An exposed phenylalanine on a helix near the end of the chain is the most distinctive feature of this site. Other greasy residues flank it, polar asparagines and glutamines sit nearby, and a flexible loop segment from the start of the chain lies alongside. The target is prefoldin subunit 4 from Agaricomycotina, part of a chaperone that passes unfolded proteins such as actin and tubulin to the chaperonin. The binder is a nanobody, whose three variable loops (CDR1, CDR2 and CDR3) usually do most of the binding.

Target sequence: MSLLPPEEEGDGVEVAWEDQQRINTFSKLNNRLSDIQDLLKAKNEEKEYYDDLSTELELADEDDPQPVMYKIGEAFFYLPLRDARRQLKGDLKKYEKEIEGLESKAEECEKGMKELKVLLYAKFGKQINLETTS

Starting nanobody: DVQLVESGGGLVQPGGSLRLSCAASGDFRSILQLGWYRQAPGKQRELVATIAYIGEPNYADSVKGRFTISRDNAKNTVYLQMNSLRPEDTAVYYCNAFKWTKDGDLYLYWGQGTLVTVSS

In silico complex, binder last:
Amino acid sequence: MSLLPPEEEGDGVEVAWEDQQRINTFSKLNNRLSDIQDLLKAKNEEKEYYDDLSTELELADEDDPQPVMYKIGEAFFYLPLRDARRQLKGDLKKYEKEIEGLESKAEECEKGMKELKVLLYAKFGKQINLETTS
Amino acid sequence: DVQLVESGGGLVQPGGSLRLSCAASGDFRSILQLGWYRQAPGKQRELVATIAYIGEPNYADSVKGRFTISRDNAKNTVYLQMNSLRPEDTAVYYCNAFKWTKDGDLYLYWGQGTLVTVSS
């Protein structure tokens, strides 16, 4: 069971300037990670349309191809089947690359936050333990 | 668990002043550092000022001499006095708190933010 820092005003734990800077960096990484996670959610949701369309186009009749309604940006256009398949392959590859890049950036934030937390825990964890023995 | 609620934002003319408040509820005694951050549209959240339970306040260079962070431990509240406001100070201002839990873990809490608009 851990104990809290001093219960009365004026008996707080000292936080040196260097530790304040580590906390500041942790706070910024935490916010950035949250932003990246929101972007990942949005990109995966957008990609679902194209994943579903990919499945649909695998079943299309090449002998009597119908025009394909294809989403570009926020608008829809009718494309010949061959053009829709070509565009879809490119768009899926683009989404995959963007998602992978965001995942890599999220991992960097998580690693940095973990390293900072270990350093802060080592310093202030010892101080908390010292306060419980006094 | 700490809940943070910011207040005091609003519309102000350049050169004006505002005082932001961040009321903390829950177990305030284990907080190591309180701070103010801001985020302008399309920009990353940036540090404005921090204050430890014991220790000197820390300020971003862009606000030194104009902004003052302070705390009232009896009211569990941190303040940001903003003077000589400029249009570039326009942002959502967020309070945060970094603390220990009873289990010895470290947690960071964010408030929901308060909008400050500096415009003529």

Residues are numbered sequentially along each chain. The phenylalanine is F124; its helix also carries K117, L120, Y121 and I128. An earlier helix supplies I23, N24, F26, S27 and N30, and the loops include L3, L4, V13 and V15. Everything here, from structures to binding effects, was computed, and nothing was measured. The model could not place the starting nanobody reliably on the target, so its contacts are unknown.

## Trial 1: P57T and L108V

The mutations were P to T at position 57, in CDR2, and L to V at position 108, late in CDR3. This mutant was a poorer predicted binder than the starting design, which remained the best design so far. Threonine is more polar than proline, and valine is slightly smaller than leucine. Neither version had a dependable placement, so no contact explains the loss.

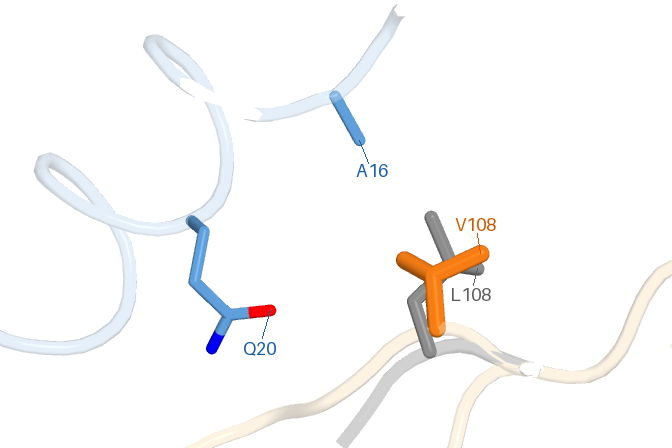
L108V in the binder, with the old side chain gray, the new one orange, and target residues A16 and Q20 blue. Each close-up shows one of several predicted models, with close polar atoms joined by dashes; a bond that most other predictions lack is treated as absent in the text.

## Trial 2: Q33Y and K102Y

Two tyrosines went in, replacing Q at position 33 in CDR1 and K at position 102 in CDR3. Predicted binding was weaker, and the starting design was kept. The first mutation swapped an amide for a bulky ring; the second also removed a positive charge. With the binder's position still unresolved, the model gave no contacts to say which one mattered.

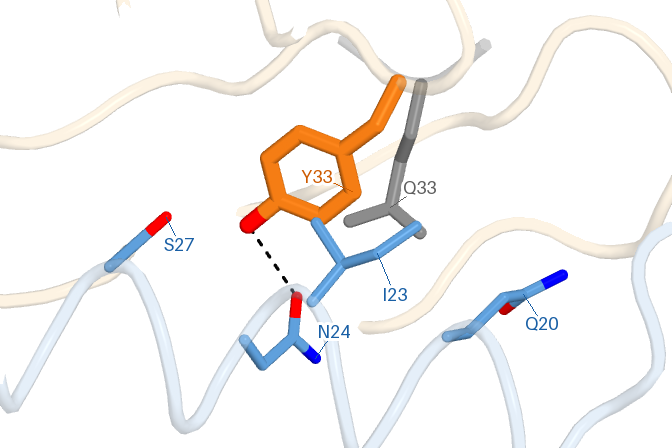
Q33Y in the binder, near target residues Q20, I23, N24 and S27.

## Trial 3: S30N and Q33S

Both mutations fell in CDR1: S to N at position 30 and Q to S at position 33. The model rated this mutant less likely to bind, so the starting design stood. Position 30 gained a larger polar side chain, while position 33 kept some polarity but lost reach. The cause remained open, because neither version could be placed with any certainty.

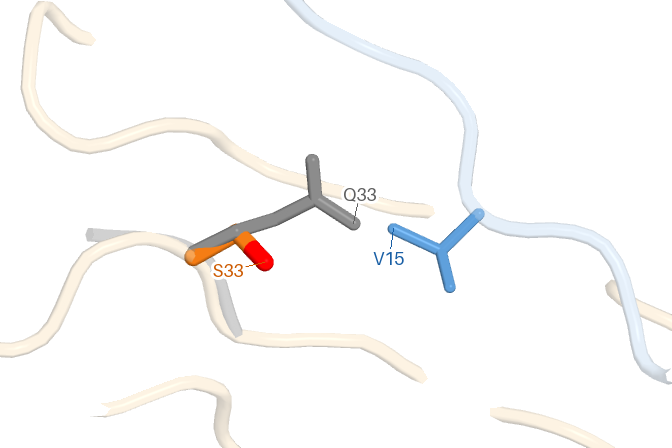
Q33S in the binder, near target residue V15.

## Trial 4: Y53F and L108Y

Here Y became F at position 53 in CDR2, and L became Y at position 108 in CDR3. The result was a predicted loss, and the starting design was retained. One mutation removed a hydroxyl group and the other added a hydroxyl-bearing ring. Again there was no trustworthy interface from which to judge them.

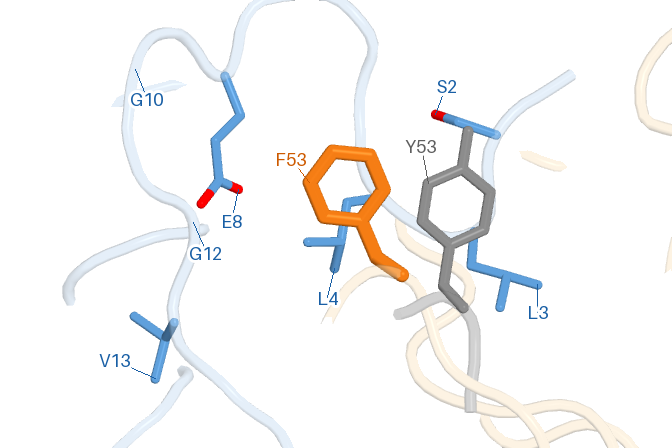
Y53F in the binder, near target residues including L3, L4, G12 and V13.

## Trial 5: I54N and D103R

The mutations were I to N at position 54 in CDR2 and D to R at position 103 in CDR3. Predicted binding was far stronger, and this mutant became the best design so far, carrying both mutations forward. The model now found a placement, with N54 lightly touching target V15 and R103 lightly touching I128. Such slight contacts do not account for so large a gain, and the two mutations were not tested separately.

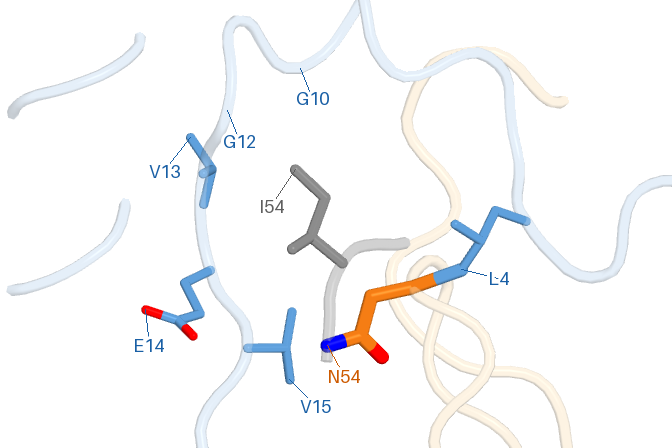
I54N in the binder, near target residues including V13, E14 and V15.

## Trial 6: R29S and W100F

R became S at position 29 in CDR1, and W became F at position 100 in CDR3. This mutant was a much poorer predicted binder, so the best design so far was unchanged. W100 had lain against target Y121, F124, G125 and I128, and its side chain had hydrogen-bonded to the backbone of F124. R29 had only grazed E9. The mutant had no reliable placement. Phenylalanine is smaller and cannot make tryptophan's hydrogen bond, which may have contributed, though the lost arginine charge could matter too.

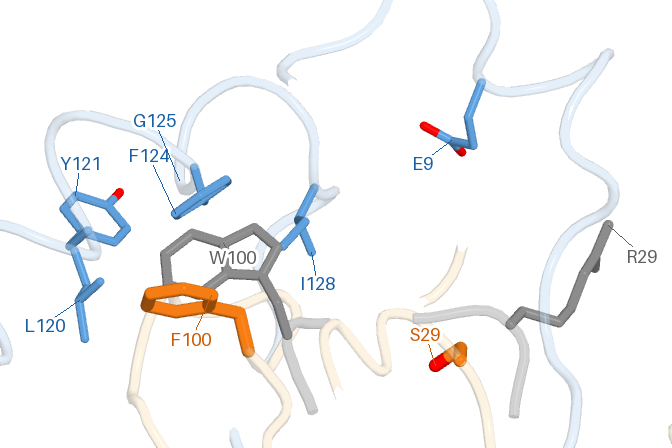
W100F and R29S in the binder, near target residues including E9, Y121, F124 and I128.

## Trial 7: N54I and F98I

Isoleucine replaced both N at position 54 in CDR2 and F at position 98 in CDR3. By the model, the mutant was far less likely to bind, and the best design so far was kept. N54 had made light contact with target V15, while F98 had rested on I23 and L120. Afterwards the binder could no longer be placed. The loss of polarity at position 54 may have hurt, but the pairing leaves F98I equally open to blame.

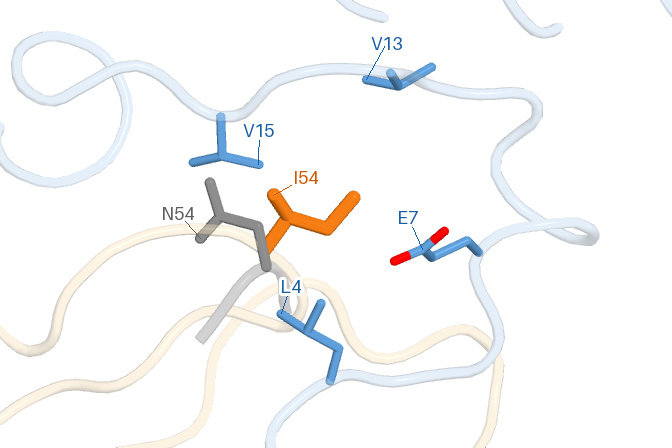
N54I in the binder, near target residues L4, E7, V13 and V15.

## Trial 8: Y53N and F98L

The mutations were Y to N at position 53 in CDR2 and F to L at position 98 in CDR3. They brought a large predicted loss, and neither was kept. Y53 had hydrogen-bonded through its side chain to the backbone of target V13 and covered V15; F98 had sat against I23 and L120. The mutant gave no usable interface. Asparagine lacks tyrosine's broad ring, a plausible part of the loss, but the effect of F98L was not isolated.

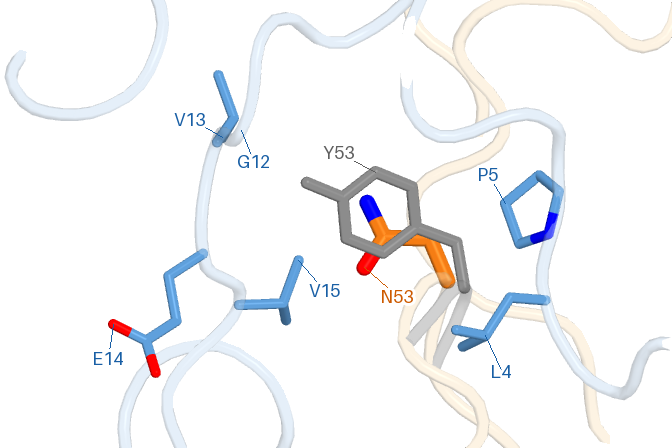
Y53N in the binder, near target residues including V13, E14 and V15.

## Trial 9: N54L and L108F

N became L at position 54 in CDR2, and L became F at position 108 in CDR3. Predicted binding was far weaker, leaving the best design so far in place. N54 had just reached target V15, and L108 had nestled against F26, S27 and N30. Neither contact could be traced in the mutant, whose placement was unreliable. Leucine is greasy where asparagine is polar, which may have counted against it; the larger ring at position 108 is another possible cause.

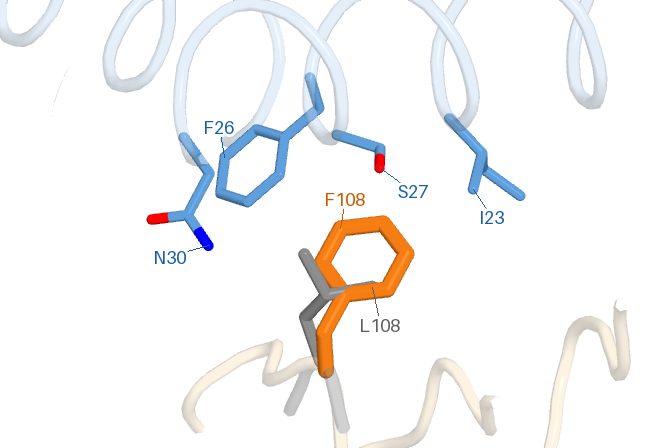
L108F in the binder, near target residues I23, F26, S27 and N30.

## Trial 10: A52I and L108V

This mutant combined A to I at position 52 in CDR2 with L to V at position 108 in CDR3. It was a much poorer predicted binder, and the best design so far was retained. A52 had lain against target V15, and L108 against F26, S27 and N30, before the placement was lost. Isoleucine is much bulkier than alanine and may have crowded the CDR2 contact, though the pair was tested only together.

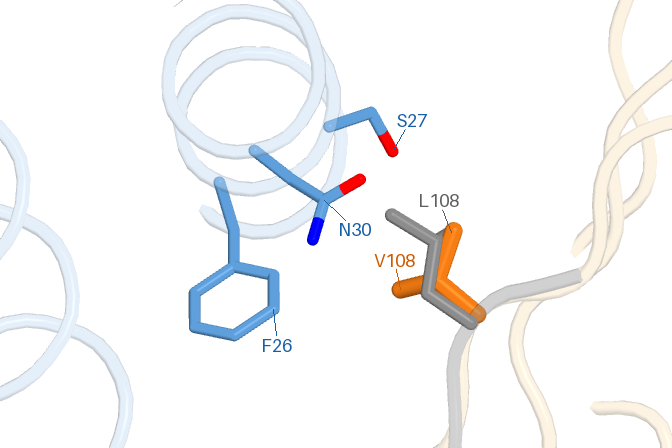
L108V in the binder, near target residues F26, S27 and N30.

## Trial 11: G55V and E56K

Two neighbours in CDR2 changed: G to V at position 55 and E to K at position 56. Predicted binding was essentially unchanged, and the best design so far was not replaced. G55 had made no lasting contact, whereas V55 brushed target V15 and Q20; E56 had brushed Q20, but K56 held nothing steadily. The binder also shifted. F28 and L34 gained contact with L3, while Q33 lost Q20 and W100 lost Y121. These exchanges may have roughly cancelled out.

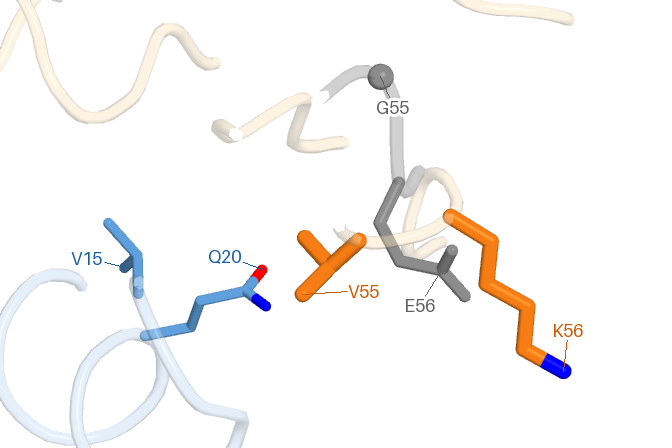
G55V and E56K in the binder, near target residues V15 and Q20.

## Trial 12: G104D and D105T

In CDR3, G became D at position 104 and D became T at position 105. The mutant was a poorer predicted binder, so the best design so far remained. G104 had lightly touched target Y121 and I128; D104 touched only G125, also lightly. Position 105 had no steady contact in either version. The binder shifted, with L34 reaching L3 and N76 hydrogen-bonding to the backbone of M1. Those gains do not explain the loss, and the cause is unclear.

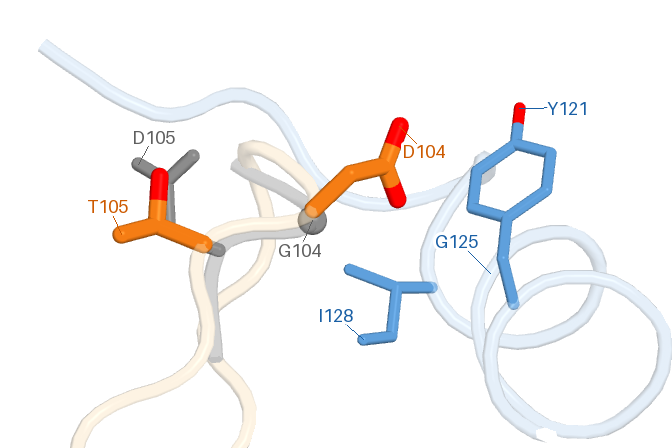
G104D and D105T in the binder, near target residues Y121, G125 and I128.

## Trial 13: Q33A and A52L

The mutations were Q to A at position 33 in CDR1 and A to L at position 52 in CDR2. The model predicted a large loss, and neither was carried forward. Q33 had packed against target Q20 and I23 and hydrogen-bonded to N24, while A52 had touched V15. No reliable placement survived. Alanine cannot replace glutamine's side-chain hydrogen bond, one likely factor alongside the added bulk at position 52.

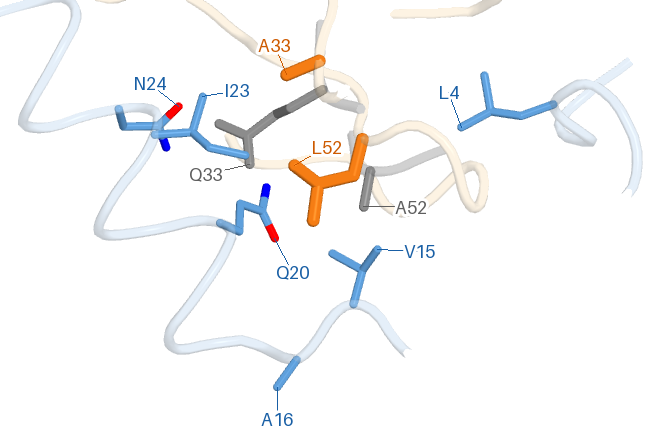
A52L and Q33A in the binder, near target residues including V15, Q20, I23 and N24.

## Trial 14: R29Y and T50N

R became Y at position 29 in CDR1, and T became N at position 50, beside CDR2's tip residues. Predicted binding was far weaker, and the best design so far was kept. R29 had skimmed target E9, and T50 had hydrogen-bonded to Q20; the mutant had no dependable placement. Tyrosine lacks the positive charge that suits an acidic neighbour, which may have hurt. Asparagine can still hydrogen-bond, so polarity alone does not explain any harm from T50N.

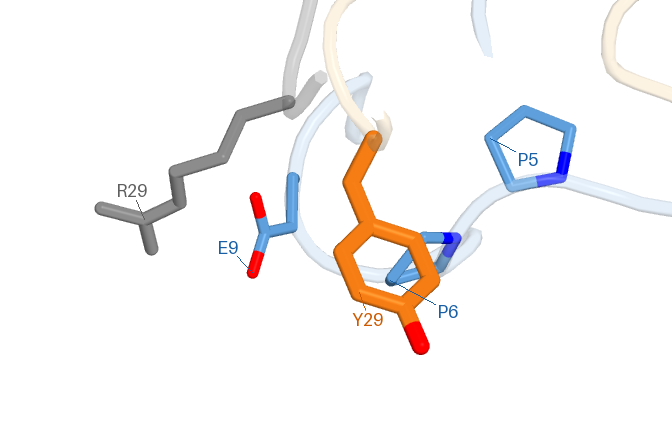
R29Y in the binder, near target residues P5, P6 and E9.

## Trial 15: F98L and L108V

Both mutations were in CDR3: F to L at position 98 and L to V at position 108. This mutant was a far better predicted binder and became the best design so far, with both mutations kept alongside N54 and R103. L98 gave up the packing on target L120 and only lightly touched I23, F26 and S27; V108 stayed against F26 and N30. As the binder shifted, Y53 gained contact with F124 and Q127, and L32 moved from V15 to I23. Q33 lost Q20 and its hydrogen bond to N24. The smaller side chains may have allowed this resettling, but the gain belongs to the pair.

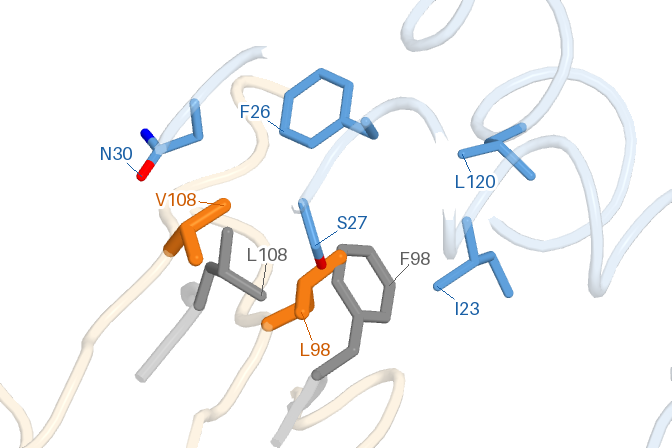
L108V and F98L in the binder, near target residues I23, F26, S27, N30 and L120.

## Trial 16: Q33S and P57T

Q became S at position 33 in CDR1, and P became T at position 57 in CDR2. The mutant was far less likely to bind, by the model, and the best design so far stood. Q33 had packed on target I23; S33 instead met V15 and hydrogen-bonded to Q20. Position 57 had no steady contact before or after. The whole binder sat differently, so the new hydrogen bond evidently did not compensate in the prediction, and the cause cannot be pinned to one mutation.

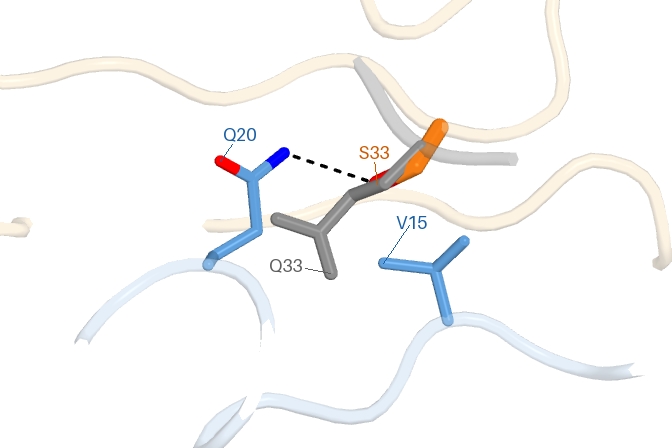
Q33S in the binder, near target residues V15 and Q20.

## The final design

The best design overall was the mutant from trial 15, which differs from the start by I54N, D103R, F98L and L108V. Its predicted binding was far stronger than the starting design's, although its modelled interface deserves only moderate confidence.

Final nanobody: DVQLVESGGGLVQPGGSLRLSCAASGDFRSILQLGWYRQAPGKQRELVATIAYNGEPNYADSVKGRFTISRDNAKNTVYLQMNSLRPEDTAVYYCNALKWTKRGDLYVYWGQGTLVTVSS

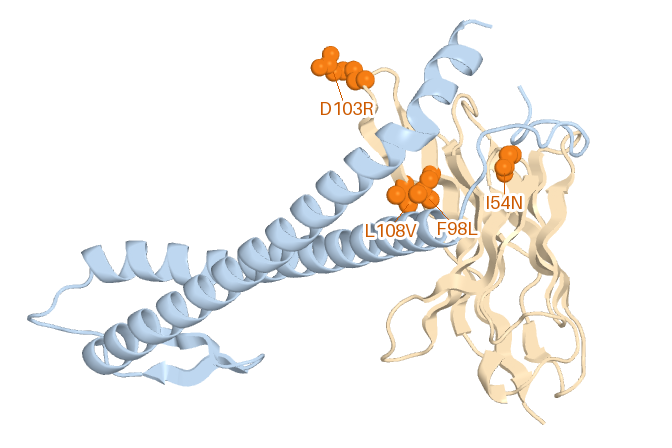
The whole final complex, with the target pale blue, the binder pale orange, and the side chains that differ from the start shown as orange spheres.

## What this target wants from a binder

The predictions favored a greasy and aromatic core with polar contacts around it. In the final model, binder W100 covered target L120, Y121 and I128, while Y53 met F124 and Q127 and hydrogen-bonded to the backbone of V13. Large aromatic side chains seem suited to both positions: W100F, Y53F and Y53N all accompanied predicted losses, though never alone.

Position 54 appeared to want a small polar side chain. Asparagine arrived with a large predicted gain, both isoleucine and leucine accompanied large losses, and N54 finally hydrogen-bonded to the backbone of V13. Glutamine was the safest choice seen at position 33, where tyrosine, serine and alanine all came with losses. Every one of these tests included a second mutation.

In CDR3, the combination of L98 and V108 was favored, with V108 resting on F26 and N30. Each had also appeared in losing pairs, so neither is a dependable improvement by itself. D105 formed a salt bridge with K117, a good reason to keep an acid there, while the framework residues Y37 and W110 added hydrogen bonds to N24 and N30.

The predictions advise against greasy side chains at position 54 and, more tentatively, against bulk at position 52 or loss of the positive charge at position 29. Those last two positions were absent from the main contacts of the final model, so their lessons are weaker. Testing the paired mutations one at a time would show which of them matter.